# Nanobody substitutions against a bAvd family protein

The target is a diversity-generating retroelement protein of the bAvd family from the FCB group, or possibly one domain of it.

Target sequence: MRDFKTLDIWKRGISLSKMIYVLSREFPAEEKFGLQSQIRRAATSIPINIAEGCGRDSLKDFAHFIHIAEGSASELECELIIAVELGFITDYQATPLIEEISQIRKMMNSYKIKIQDTLSLKKKKSFEQDS

Starting nanobody, numbered sequentially along the chain: EVQLVESGGGLVQPGGSLRLSCAASGRIGDILSSGWYRQAPGKGRELVAGILLDGRTTGYADSVKGRFTISRDNAKNTLYLQMNSLRPEDTAVYYCAFNIRRRGSSGSGRYDYWGQGTLVTVSS

Computed backbone of the complex, before any changes:
């Protein structure tokens, strides 16, 4: 099992979540159970799914949870765009967050590719032994 | 009350550099985010760059990525824009903005303050 606290994708996911909580406090009160709740859930799902994957024994499960975290990053970006369009936040507030989401997504994808390469090598070794 | 004063604008040749400053004074409170906008003659105001309260999370308009760098000195409450490789299309009045949380407000905690602007002209 991996220690998620050592991963840059997890550390940056935590920082992103903190910023989303700070920013979304400015949302109108009627959004407490609307977009405010949704954006906070999407943000925290990134580090939560990374941590879940680290607790799994298989590399296949690890890659699966990183994939789920990538989906949450895409949802978060969409919710930030919606928040700008609705006037809840400004574009100068959203743009740094969208850039950070993009960087975290790139890092998660790189991590996933490394896992897939490792799995391909294990499959090749298993096939060579059986034949 | 918060007052923002931009400085550092001027005339520069294409390919040149300028550094804009925006000094915040008054009851600054909790600065949540800061940014630079620009407005060219006859055009609408457009985003240039933003920086969040951690002073490290930044974002840029596509037209300035790689050429401009936003930064903030929290001790001086001063926002900066380093502009390199300037082009004629960067000619505009540049405005800084601060988003500040106000305590005890009955509405949203978001308040935007704007500077008066500083002119940047990029011309031969």

All structures and outcomes here are computational predictions, untested at the bench.

## The CDR3 and CDR2 loops

Let's begin with G109R, at a CDR3 glycine that has no lasting contact with the target. Predicted affinity is essentially unchanged. The arginine finds no steady partner either, and although binder Leu53 now meets target Val22, the parent sequence stays as it is.

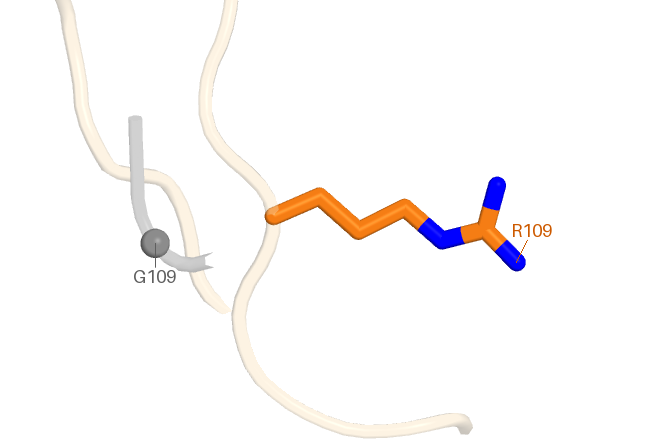
G109R, with no target residue near enough to draw; in close-ups the old side chain is gray, the new one orange and target residues blue. Dashes in these pictures mark polar contacts in a single prediction; a bond that most other predictions lack is treated as absent in the text.

Next is G59L, where the CDR2 glycine grazes target Thr95, Pro96 and Glu99. The variant ranks lower. It has no reliable pose, so we can only suspect that leucine crowds the target helix.

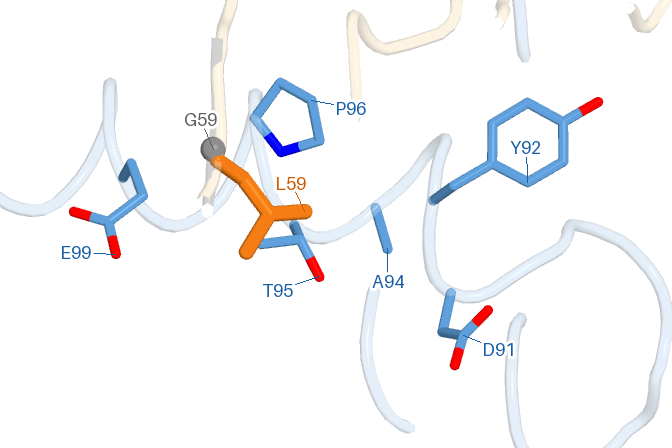
G59L laid onto the parent's pose, near target Thr95, Pro96 and Glu99.

## Around target Tyr92

F98M replaces a CDR3 phenylalanine that only brushes target Tyr92. Predicted affinity increases, and this becomes the parent sequence. Methionine's contact is just as faint. Elsewhere, binder Leu32 gains target Val22, while binder Asn99 and Arg110 each lose a hydrogen bond and Asn99 stops packing on Tyr92. These contacts don't explain the gain.

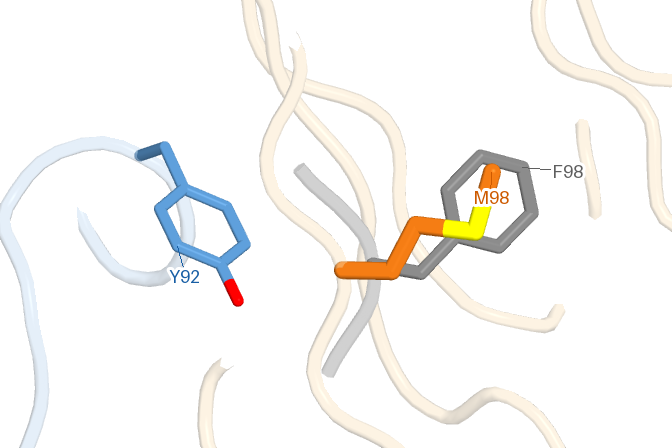
F98M beside target Tyr92.

Now take D112S, which removes a CDR3 aspartate hydrogen-bonded to target Tyr92. The substitution is predicted to be deleterious. Serine hardly reaches the tyrosine, and binder Leu32 loses target Val22. A carboxylate is a good acceptor for a tyrosine hydroxyl, and serine is probably too short to stand in.

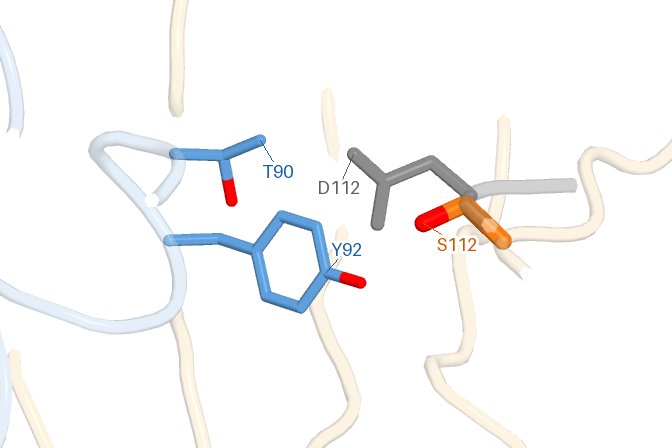
D112S with target Thr90 and Tyr92.

In CDR1, S33A changes a serine that lies against target Tyr92 and hydrogen-bonds to target Gln93. Predicted affinity rises, so we carry Ala33 forward. Alanine packs against both residues, and binder Leu32 picks up target Leu23. Apparently a snug methyl group is worth more here than a hydroxyl, which must shed water to make its bond.

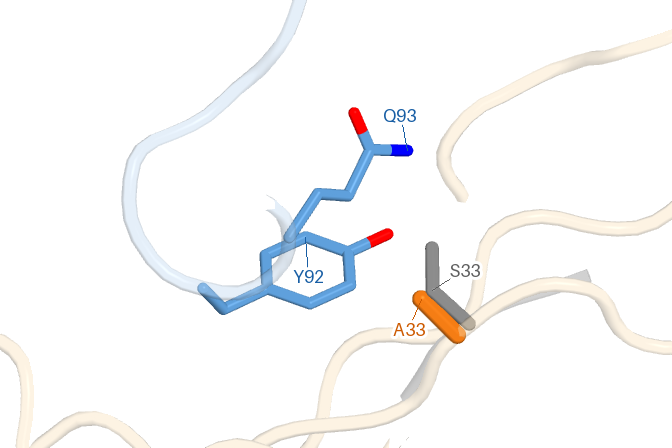
S33A with target Tyr92 and Gln93.

Next door, S34L alters a serine in only marginal contact with target Tyr92. This ranks far lower. Leucine is no more engaged, and the surroundings shift: CDR3 gains contacts, but binder Leu32 loses target Val22 and Leu23, and binder Leu52 loses target Met19. The extra bulk may displace these loops from their hydrophobic patch.

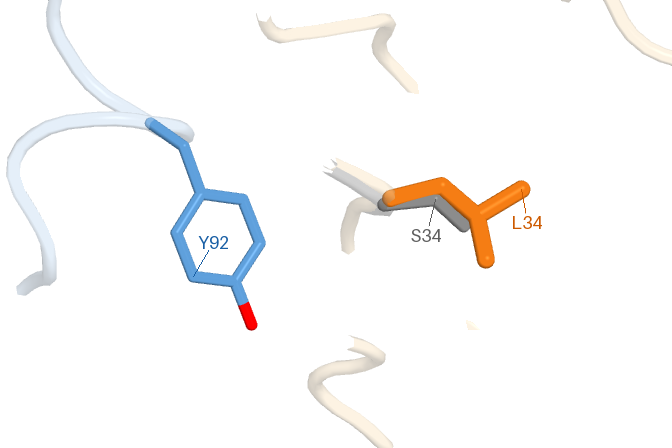
S34L beside target Tyr92.

## Target Glu26 and the CDR1 contact

R110Y swaps a CDR3 arginine that rests against target Glu26. The predicted effect is neutral, and we keep the parent sequence. Tyrosine still packs there and adds a backbone hydrogen bond to Glu26, but binder Arg101 loses its salt bridge to that glutamate. Perhaps the two changes cancel.

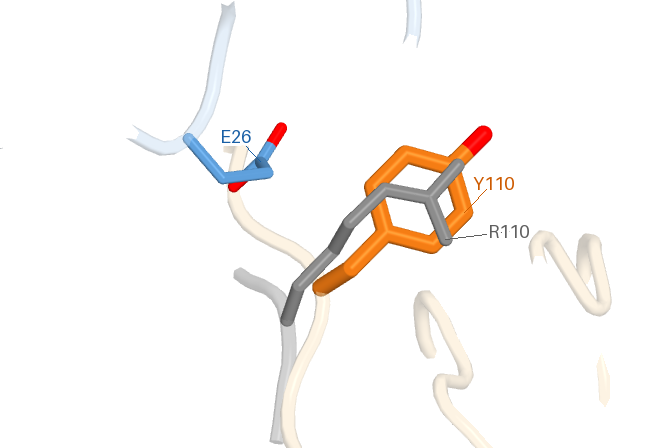
R110Y beside target Glu26.

What about A33K, at the alanine nestled against target Tyr92 and Gln93? Predicted affinity falls sharply. No dependable pose emerges, but a long, charged side chain plausibly has no room where a methyl fits.

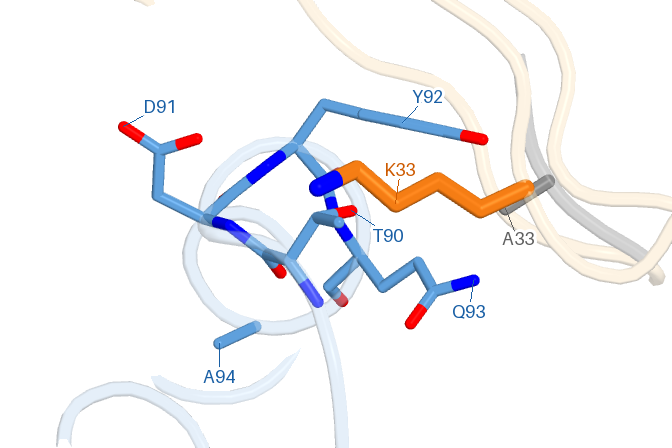
A33K laid onto the parent's pose, with target residues Thr90 through Ala94.

S34V returns to the serine at the fringe of target Tyr92. The variant is much inferior by the score, and its placement is uncertain. With leucine and valine both costly, this position seems to need something small or polar, though it scarcely touches the target.

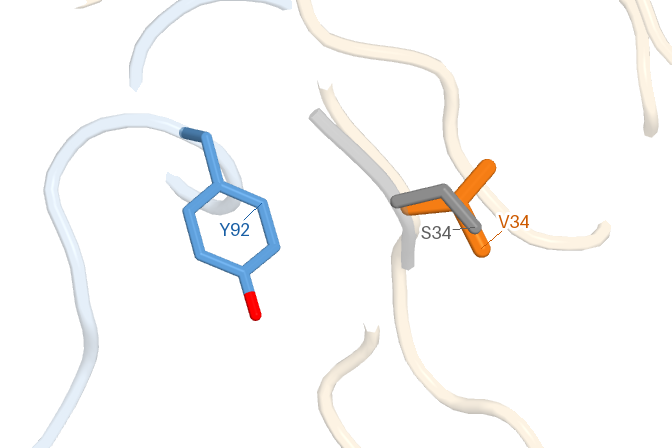
S34V beside target Tyr92.

With R110A, we again replace the arginine lying on target Glu26. Predicted affinity increases, and Ala110 joins the parent sequence. Alanine keeps the packing and makes a backbone hydrogen bond to Glu26, while binder Leu32 trades target Leu23 for Glu26. Tyrosine made that bond too, so the bond alone is unlikely to be the answer. Alanine may succeed by allowing it without disturbing the salt bridge from binder Arg101.

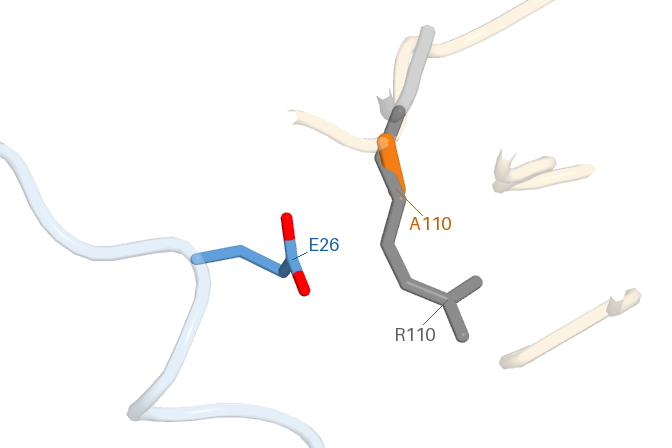
R110A beside target Glu26.

G109R comes up again, on a parent sequence whose glycine now skims target Glu26. It ranks about level and is not retained. Arginine also merely skims the glutamate, a reminder that a nearby opposite charge doesn't guarantee a salt bridge.

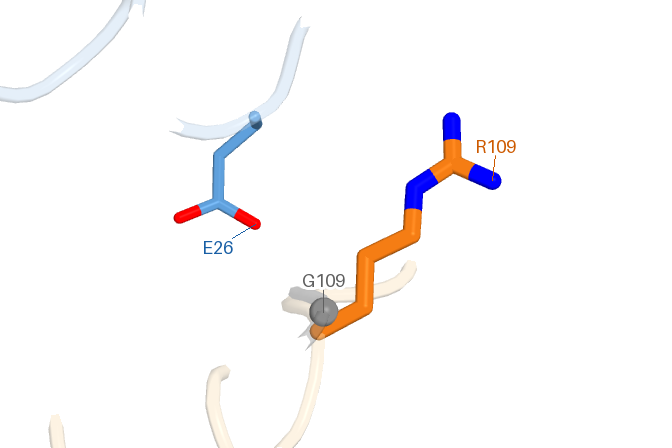
G109R near target Glu26.

A33V adds two methyl groups to the alanine packed against target Tyr92 and Gln93. Predicted affinity decreases steeply. Valine keeps both contacts, yet binder Leu52 loses Gln93, and binder Tyr60 loses its backbone hydrogen bond to target Glu99. Even this modest branching seems to wedge the surfaces apart.

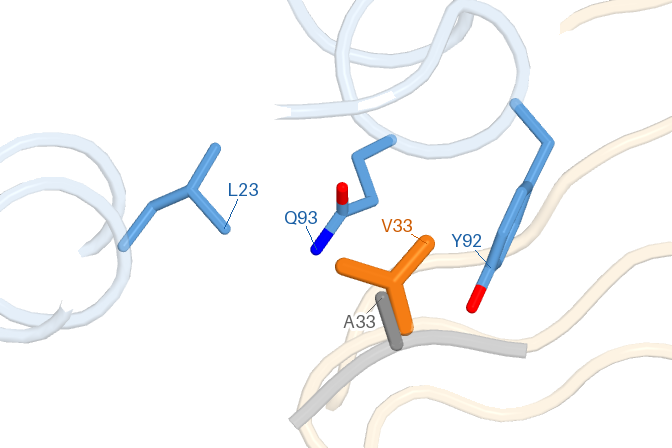
A33V with target Leu23, Tyr92 and Gln93.

## The patch around target Met19 and Gln93

L52P changes a CDR2 leucine that spans target Met19, Leu23, Gln93, Pro96 and Leu97. It ranks lower. Proline lets go of Leu23 and Gln93, and the bond from binder Tyr60 to target Glu99 disappears, although binder Thr57 gains target Glu100. The compact ring probably can't reach across the patch.

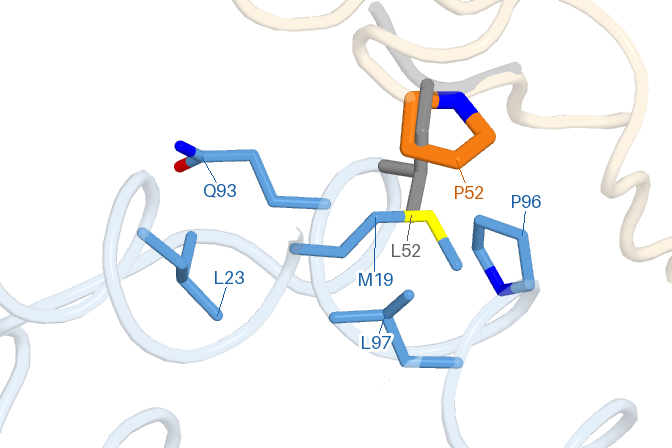
L52P with target Met19, Leu23, Gln93, Pro96 and Leu97.

One residue along, L53I replaces a leucine that sits on target Val22. This is predicted to be beneficial, and we keep it. Isoleucine contacts target Met19 instead. The two side chains are isomers, so the gain presumably comes from shape, with the earlier branch better suited to the methionine.

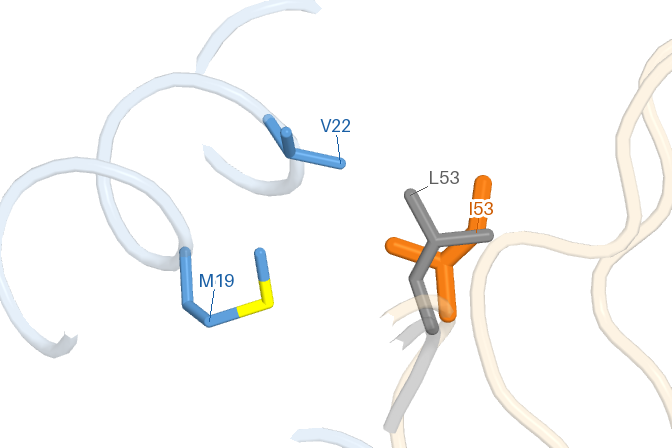
L53I with target Met19 and Val22.

A33W puts a bulky indole in place of the alanine against target Tyr92 and Gln93. The variant is far inferior by the score. Its pose is unresolved, but the result agrees with lysine and valine: there appears to be room for little beyond a methyl.

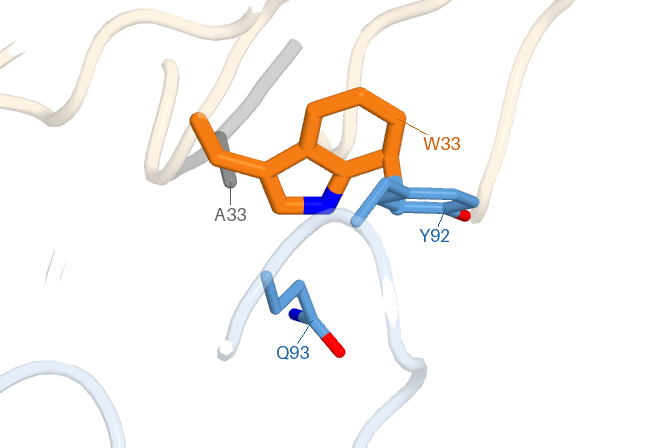
A33W with target Tyr92 and Gln93.

L52T revisits the leucine that bridges target Met19, Leu23, Gln93, Pro96 and Leu97. Predicted affinity falls. Like proline, threonine loses Leu23 and Gln93, and binder Tyr60 loses its bond to target Glu99. Binder Ile53 slips from Met19 to target Val22, while binder Thr57 gains Met19 and target Glu100. Two chemically different replacements give up the same contacts, which suggests that leucine's reach is what matters.

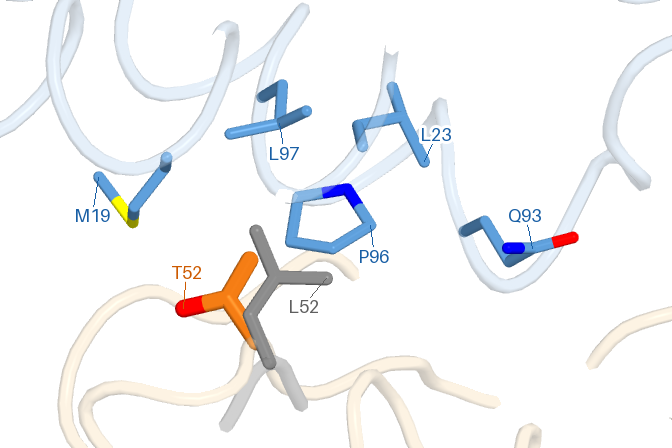
L52T with target Met19, Leu23, Gln93, Pro96 and Leu97.

## What this target wants

The best design carries S33A+L53I+F98M+R110A. It ranks far higher than the start, and its interface is predicted with confidence.

Final sequence: EVQLVESGGGLVQPGGSLRLSCAASGRIGDILASGWYRQAPGKGRELVAGILIDGRTTGYADSVKGRFTISRDNAKNTLYLQMNSLRPEDTAVYYCAMNIRRRGSSGSGAYDYWGQGTLVTVSS

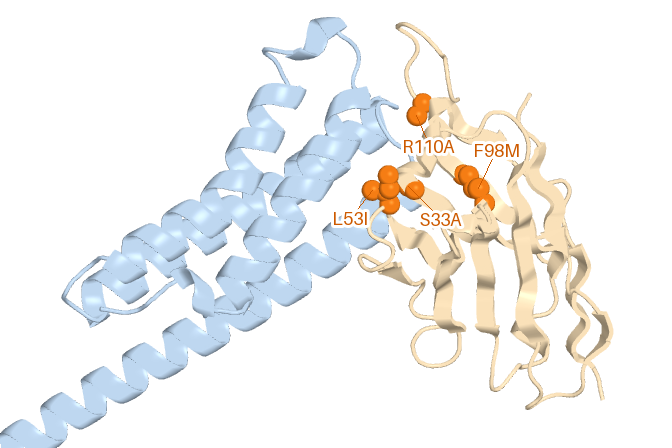
The final complex, with the target pale blue, the binder pale orange and side chains that differ from the start as orange spheres.

So what do the predictions favor? First, a close fit around target Tyr92 and Gln93, with alanine at binder position 33, serine at 34 and a hydrogen-bonding aspartate at 112. Methionine is preferred to phenylalanine at 98, for reasons that remain unclear. Binder Tyr37, Leu47, Ala97 and Asn99 also surround Tyr92, though no trial tests them.

Second, they favor hydrophobic cover for the patch around target Met19, Leu23, Pro96 and Leu97, supplied by leucine at binder position 52 and isoleucine at 53.

Third, they favor polar anchors at the edges. Target Glu26 takes a backbone hydrogen bond from a small residue at binder position 110 and a salt bridge from binder Arg101, while target Glu99 pairs with binder Lys65 and the backbone of binder Tyr60.

The predictions argue against enlarging binder positions 33, 34 or 59 and against shortening 52 or 112, and they find nothing to gain from arginine at 109.